Student: The target is a DUF1937 family protein from Paracoccaceae, possibly a single domain of it: PERVAKHAAGLVYVSAPYLEKVQIRGAWRFERSVGCSTEASRERLRLAACGVTTVCPAVDMAEMAHARAALHREDEAPDPLDAAYWRAWSNPLLSAARLIAVPAIPGWDSCALVWRDLRFALTYNLPVHVYGGLE

The starting nanobody is: QVQLQESGGGLVQPGGSLRLSCAASGFTLRNGMNRWYRQAPGEEREFVAFILGNYGSTNYADSVKGRFTISRDNGKNTLYLQMNSLKPEDTAVYFCVASFSPTTRSWGQGTQVTVSS

Modelled complex:
């Protein structure tokens, strides 16, 4: 987290895994979504402790999916597993980012949305830092 | 054809140093994530270090922090691992890996590093 704080000069976008971690055989699972959001939030807290303000689409997506489930509106858009929807929804946040921080949560480098964010950073020469545990 | 070729391994005494190289052909290293892994006899492959992006975002396994340094020469399209203060437990075959997606990885054939007195 300290390395991210050293290089932070604007909006820090936290790229954390979600879609692959919150499903069993294509079915979205509430309990996995809560666990995933908690993992991401814990890593965001480590950044906050170093004075870094972040946005994290995985946490926002989880909270919207939880609200959808709690209100019994499962047949309404967006589907929690709709990757194309979440890519489009998060684009404004990604476009505003000055640094992409990737917490090393298990599975981080096997996640399609994380790789979308990494490709954006590589394409536009945006600083990207992996922090936390190693994997 | 995509290829990674490691070199620079060998026999070294404890406390010594080696620099491993990994030359890439058929693709550009900086367009992906570049890693070193190692595998000791009878063990599973173990993460060593990775480098990502042009700003030198690097990460290391706890067992090698402070002793090993990963770097990349974009002009030569070559990944390096500088290994200092080598210990017998660093003995392994070292592999260069380039990743471009969640599922796409290209592996080198490996180079042997042996640390023994």
């Amino acid at each position: 987290p300290e390395r991210v704080a050293k290089h932070a000069a604007g909006l820090v976008y936290v790229s954390a895994p979600y879609l692959e971690k919150v499903q069993i055989r294509g079915a979205w699972r509430f309990e996995r979504s809560v666990g995933c959001s908690t993992e991401a939030s814990r890593e965001r807290l480590r950044l906050a402790a170093c004075g870094v303000t972040t946005v994290c689409p995985a946490v926002d997506m989880a909270e919207m999916a939880h609200a959808r489930a709690a209100l019994h509106r499962e047949d309404e858009a967006p589907d929690p597993l709709d990757a194309a929807y979440w890519r489009a929804w998060s684009n404004p946040l990604l476009s505003a980012a000055r640094l992409i921080a990737v917490p090393a949560i298990p599975g981080w480098d096997s996640c399609a949305l994380v790789w979308r964010d990494l490709r954006f950073a590589l394409t536009y020469n945006l600083p990207v830092h992996v922090y936390g545990g190693l994997e | 054809q995509v290829q990674l070729q490691e070199s620079g391994g060998g026999l070294v005494q404890p406390g010594g140093s080696l620099r491993l190289s990994c030359a890439a052909s058929g693709f550009t290293l900086r367009n992906g994530m570049n890693r070193w892994y190692r595998q000791a006899p009878g063990e599973e492959r173990e993460f060593v270090a990775f480098i990502l992006g042009n700003y030198g975002s690097t990460n290391y396994a706890d067992s090698v922090k402070g002793r090993f340094t990963i770097s990349r020469d974009n002009g030569k399209n070559t990944l390096y691992l500088q290994m200092n203060s080598l210990k017998p437990e660093d003995t392994a075959v070292y592999f260069c890996v380039a990743s471009f997606s969640p599922t796409t990885r290209s592996w080198g054939q490996g180079t042997q590093v042996t640390v023994s007195s």

How does it sit?

Tutor: Every structure and binding effect here is computed rather than measured. Numbering runs sequentially along each chain, without an antibody scheme. The binder's CDR2 lies along the target's Val128–Val130 strand and the loop before it. CDR1 and CDR3 meet the target's Trp108, Asp109 and Trp115, while framework Phe47 touches target Leu134. Each step mutates the template, meaning the best design so far.

Student: True or false: S57G changes binding very little.

Tutor: False; predicted binding improves, and this becomes the template. In CDR2, Ser57 hydrogen-bonds to the backbone of target Val128, whereas glycine only grazes Val128 and His129. Meanwhile, binder Arg30 gains a hydrogen bond to the backbone of target Leu122. Glycine's flexibility may let the binder settle better.

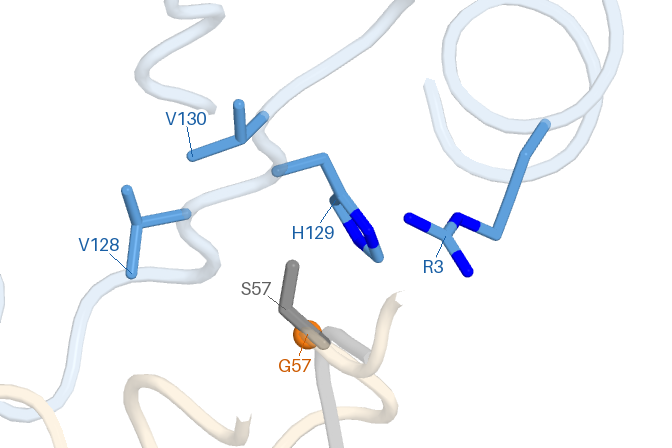
S57G beside target Val128 and His129, with the old side chain gray, the new residue orange and target residues blue. The close-ups each come from a single predicted structure, whose polar contacts are dashed; some don't hold up in repeat predictions, and the text doesn't count them.

Student: Would R105L be expected to raise or lower binding?

Tutor: Lower it, and sharply. Arg105 in CDR3 forms a salt bridge with target Asp109. Leucine has no charge to offer, which probably explains why no reliable binding arrangement emerges.

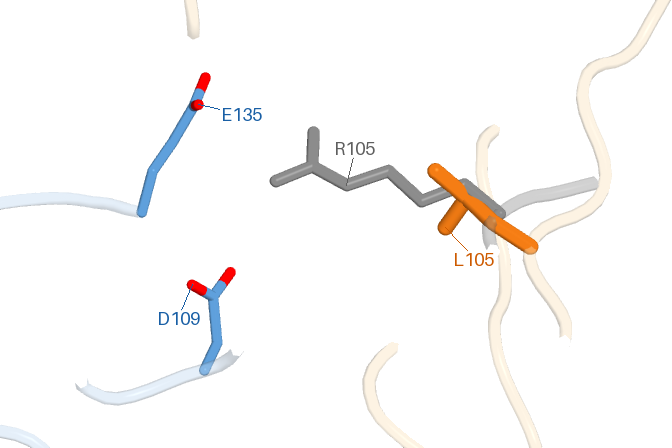
R105L, overlaid on the earlier pose, near target Asp109 and Glu135.

Student: Would you keep M33I or drop it?

Tutor: Keep it; modelled binding improves, so the template now includes it. Both side chains pack from CDR1 against target Trp108 and Trp115, but the stiffer, branched isoleucine may fit more snugly. The backbone of binder Ser101 also gains a hydrogen bond to target Trp115.

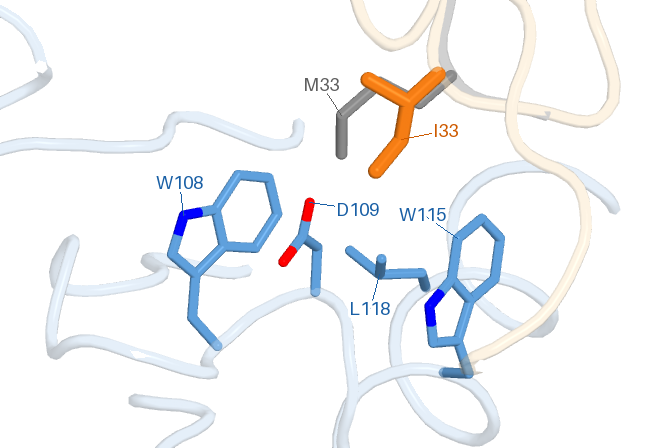
M33I with target Trp108 and Trp115.

Student: Will the target be bound less tightly after S101Y?

Tutor: Yes, far less tightly, according to the prediction, and the binder's placement becomes uncertain. Tyrosine could in principle make the same backbone bond to target Trp115, so I suspect its ring crowds this part of CDR3.

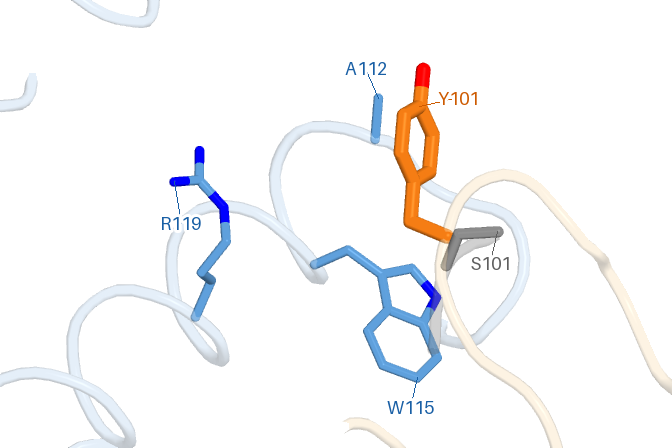
S101Y near target Ala112, Trp115 and Arg119.

Student: True or false: P102T makes little difference.

Tutor: False; computed binding deteriorates badly, with no dependable pose. Pro102 nestles against target Ser110, Cys111, Ala112 and Trp115. Its ring both packs and restrains the backbone, and threonine probably cannot hold CDR3 in that shape.

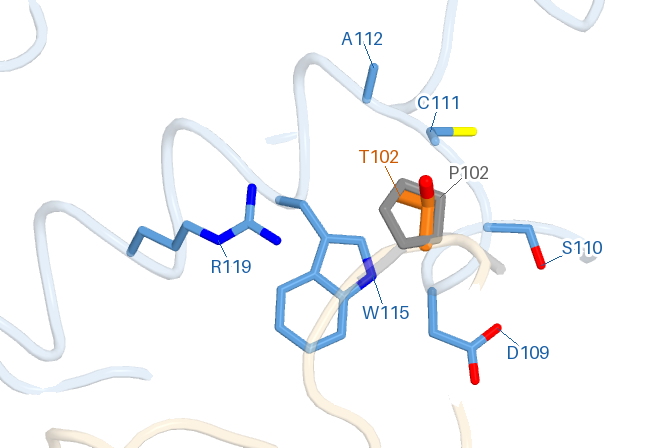
P102T, overlaid on the earlier pose, near target Ser110, Cys111, Ala112 and Trp115.

Student: Should Y55S raise or lower binding?

Tutor: Lower it greatly, most likely. Tyr55 in CDR2 covers target Asn125, Leu126 and Pro127 and hydrogen-bonds to the Asn125 backbone. Serine keeps a hydroxyl but lacks the ring's reach and surface, perhaps why the variant cannot be placed convincingly.

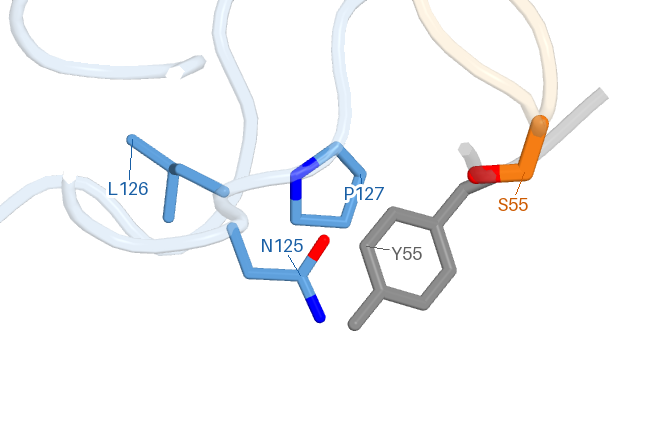
Y55S beside target Asn125, Leu126 and Pro127.

Student: And Y55N: keep or drop?

Tutor: Drop it; predicted binding suffers heavily. Asparagine makes no lasting contact with the target loop that tyrosine covers. The backbone of binder Gly56 gains a hydrogen bond to target His129, but binder Ser101 loses its bond to target Trp115. Polarity apparently cannot replace the ring.

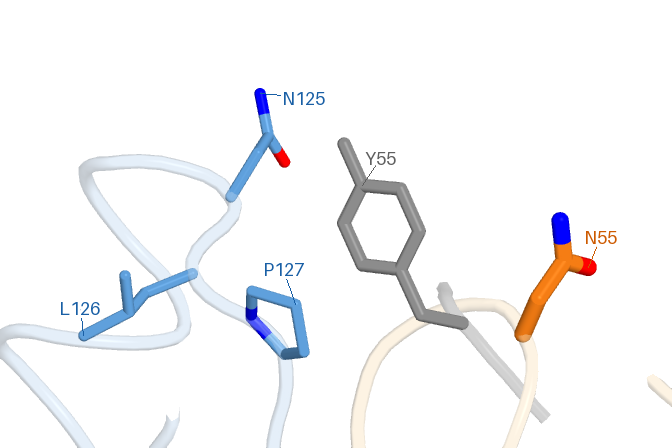
Y55N beside target Asn125, Leu126 and Pro127.

Student: Is the target held less tightly after L52F?

Tutor: Yes, much less tightly in the model. Leu52 in CDR2 packs against target Leu122 and Val128, and phenylalanine reaches Leu118 too. Yet binder Asn54, Asn59 and Ser101 lose their hydrogen bonds to target Asn125, Arg3 and Trp115, respectively. The larger ring may prop the surfaces apart.

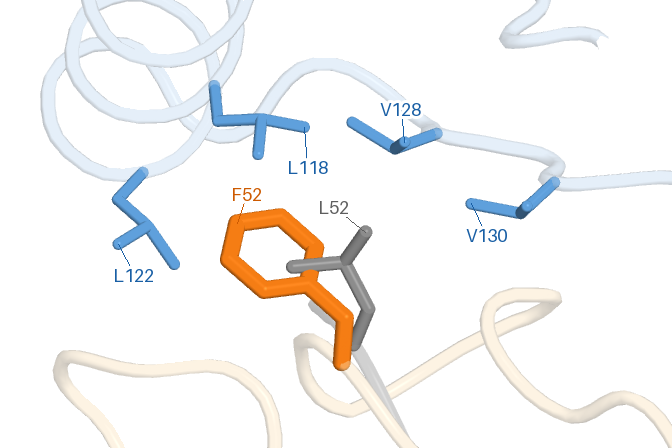
L52F among target Leu118, Leu122 and Val128.

Student: True or false: N59V leaves binding much as it is.

Tutor: False; it is expected to deteriorate. In the template's CDR2, Asn59 hydrogen-bonds to target Arg3 and the Val130 backbone, and rests against Leu134. Valine has no polar side-chain group and merely brushes target Arg3, Val130 and Glu135.

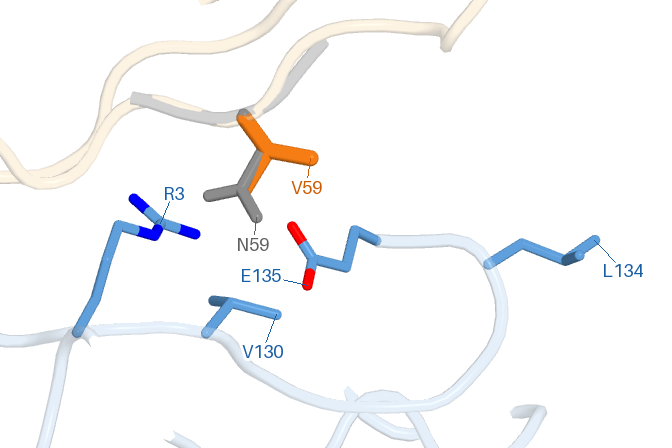
N59V near target Arg3, Val130, Leu134 and Glu135.

Student: Would P102V raise or lower binding?

Tutor: Lower it steeply, by the prediction, leaving no trustworthy pose. Valine is nonpolar, yet like threonine it cannot stand in for proline against target Ser110 through Ala112 and Trp115. That points to the ring's shape and rigidity.

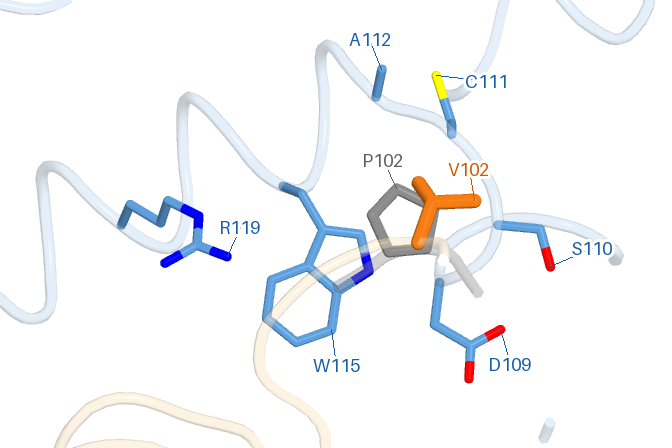
P102V near target Ser110, Cys111, Ala112 and Trp115.

Student: Would you keep F50I?

Tutor: Drop it; computed binding falls a long way, and the docking becomes unclear. Phe50 in CDR2 spans target Trp108, Val130 and Leu134. Isoleucine is also hydrophobic, but probably lacks the breadth to bridge that patch.

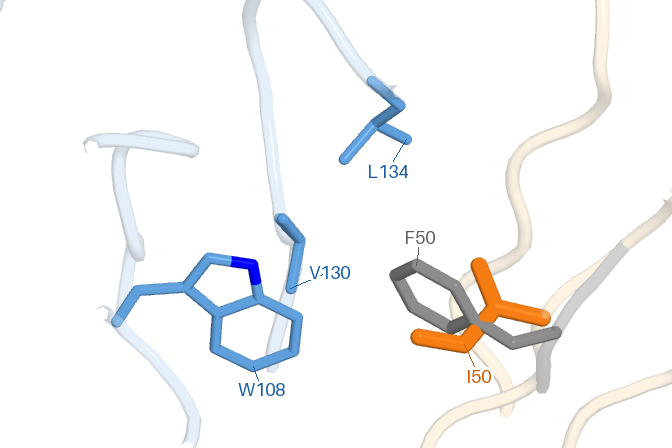
F50I, overlaid on the earlier pose, with target Trp108, Val130 and Leu134.

Student: Does F100S loosen the hold on the target?

Tutor: Yes, the predicted hold is far weaker, with no well-defined pose. Phe100 bonds to target Arg119 through its backbone, which serine retains, so the contacts don't explain this. The ring might support CDR3's shape.

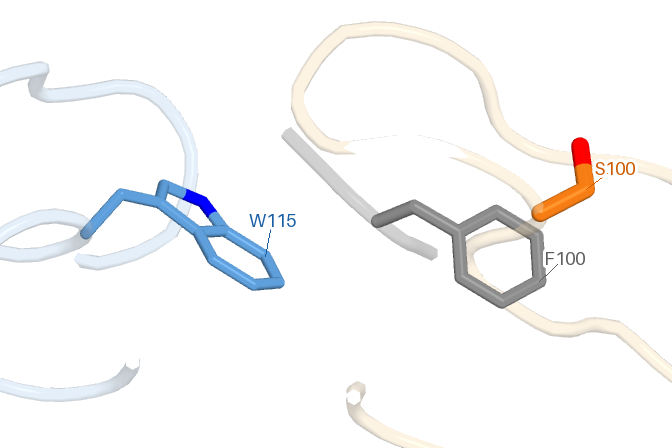
F100S, overlaid on the earlier pose, near target Trp115.

Student: True or false: N59S has little effect.

Tutor: False; modelled binding deteriorates severely, more than with valine. Serine loses the hydrogen bonds to target Arg3 and Val130 and only skims Leu134. Both replacements suggest this site needs asparagine's reach and amide together.

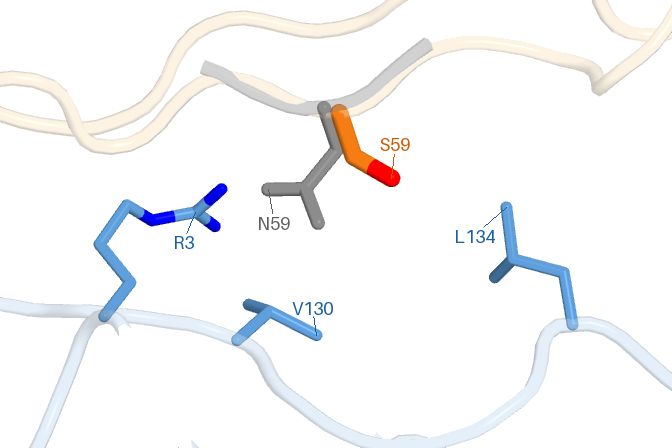
N59S near target Arg3, Val130 and Leu134.

Student: Would you expect L52I to raise or lower binding?

Tutor: Raise it, most likely, and it joins the template. Isoleucine keeps the contact with target Val128 and trades Leu122 for Trp108. Branching closer to the backbone seems to improve the fit without phenylalanine's extra bulk.

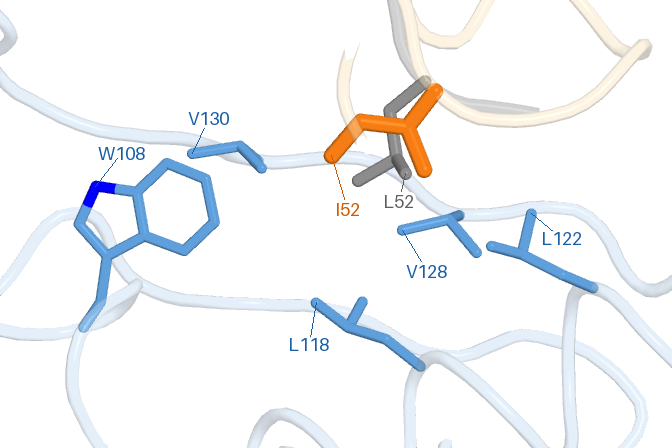
L52I among target Trp108, Leu122 and Val128.

Student: Keep or drop G57L?

Tutor: Drop it; predicted binding suffers greatly. Where glycine just grazes target Val128 and His129, leucine presses on Arg3 and His129, and binder Asn59 loses its hydrogen bond to target Arg3. With glycine ahead of both serine and leucine, this spot seems to favor minimal bulk.

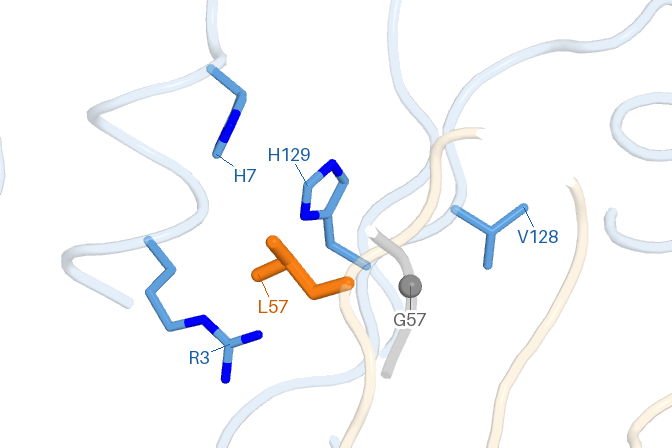
G57L near target Arg3, Val128 and His129.

Student: Will binding be less tight after R35P?

Tutor: Yes, it is computed to be far less tight, and no credible complex appears. Arg35 in CDR1 supplies the other salt bridge to target Asp109. Proline removes the charge and may also distort the binder's backbone; this step cannot separate the two.

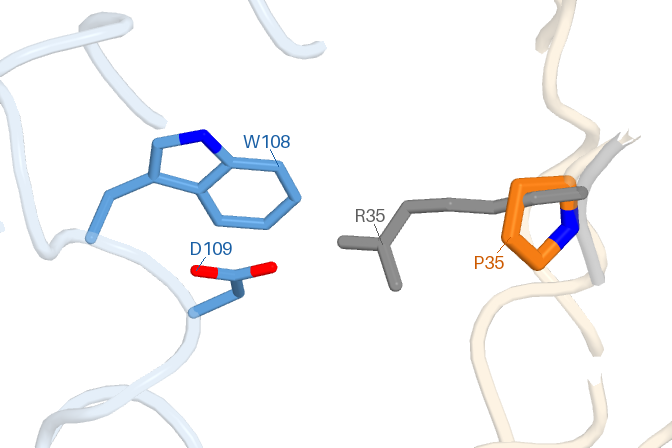
R35P, overlaid on the earlier pose, near target Trp108 and Asp109.

Student: True or false: R30H changes binding very little.

Tutor: True, as predicted here, so the template keeps arginine. Histidine gives up this CDR1 residue's hydrogen bond to the backbone of target Leu122 and makes only glancing contact. That bond seems to contribute little, so it probably isn't the main reason for the S57G gain.

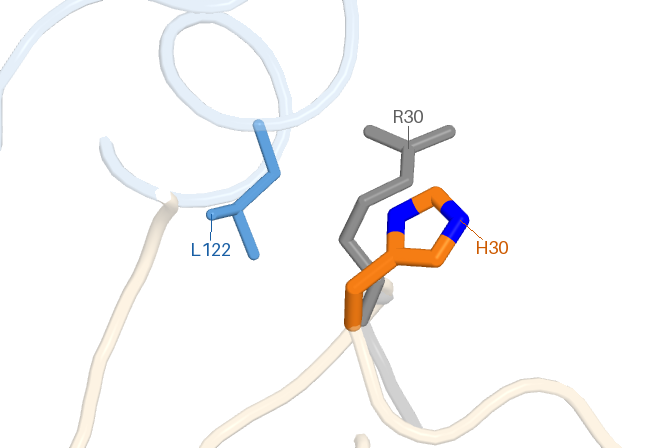
R30H beside target Leu122.

Student: Is Y55G expected to raise or lower binding?

Tutor: Lower it, most likely. Glycine loses the hydrogen bond to target Asn125 and the packing along Asn125 through Pro127, and binder Phe47 comes away from target Glu135. All three replacements point to the ring's value, though the contacts don't explain why glycine costs less than serine or asparagine.

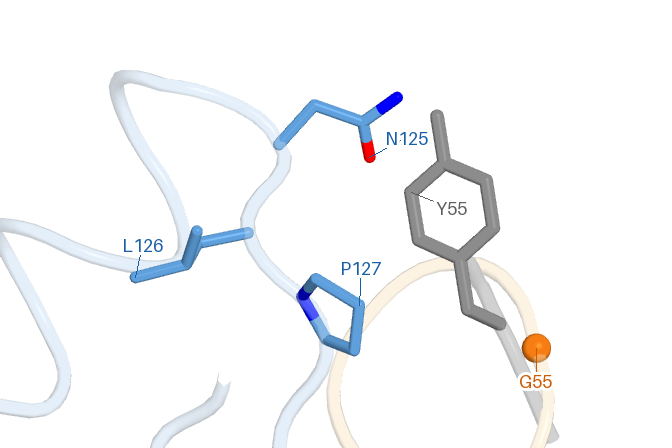
Y55G beside target Asn125, Leu126 and Pro127.

Student: Which design comes out best overall?

Tutor: The one carrying S57G, M33I and L52I, which has a confidently modelled interface and is predicted to bind far better than the start: QVQLQESGGGLVQPGGSLRLSCAASGFTLRNGINRWYRQAPGEEREFVAFIIGNYGGTNYADSVKGRFTISRDNGKNTLYLQMNSLKPEDTAVYFCVASFSPTTRSWGQGTQVTVSS

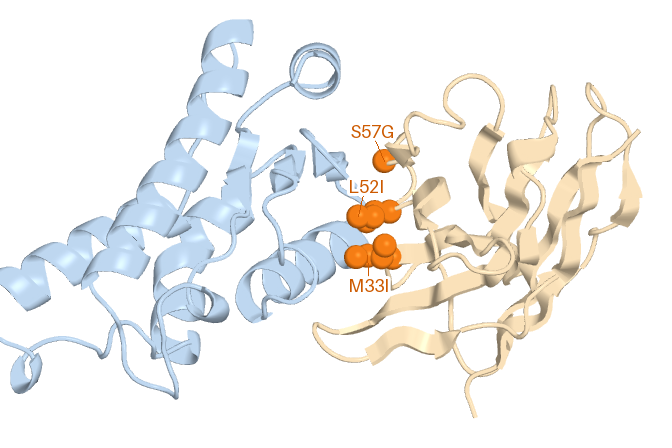
The final complex, with the target pale blue, the binder pale orange and the changed side chains as orange spheres.

Student: So what does this target want from a binder?

Tutor: The predictions favor closely fitted hydrophobic side chains around the target's Trp108, Trp115 and Val128–Val130 strand: isoleucine at binder positions 33 and 52, and phenylalanine at 50. They favor arginines at binder 35 and 105 facing target Asp109, Tyr55 over the target's Asn125–Pro127 loop, and Asn59 linking target Arg3 and Val130. CDR3 does best with Phe100, a small Ser101 and a rigid Pro102. Binder position 57 prefers glycine, while 30 accepts arginine or histidine.

They argue against adding bulk at binder 52, 57 or 101, shrinking the aromatics at 50, 55 or 100, replacing Asn59 or Pro102, or giving up either salt bridge. Touching more of the target seems to help only when the surrounding hydrogen bonds survive.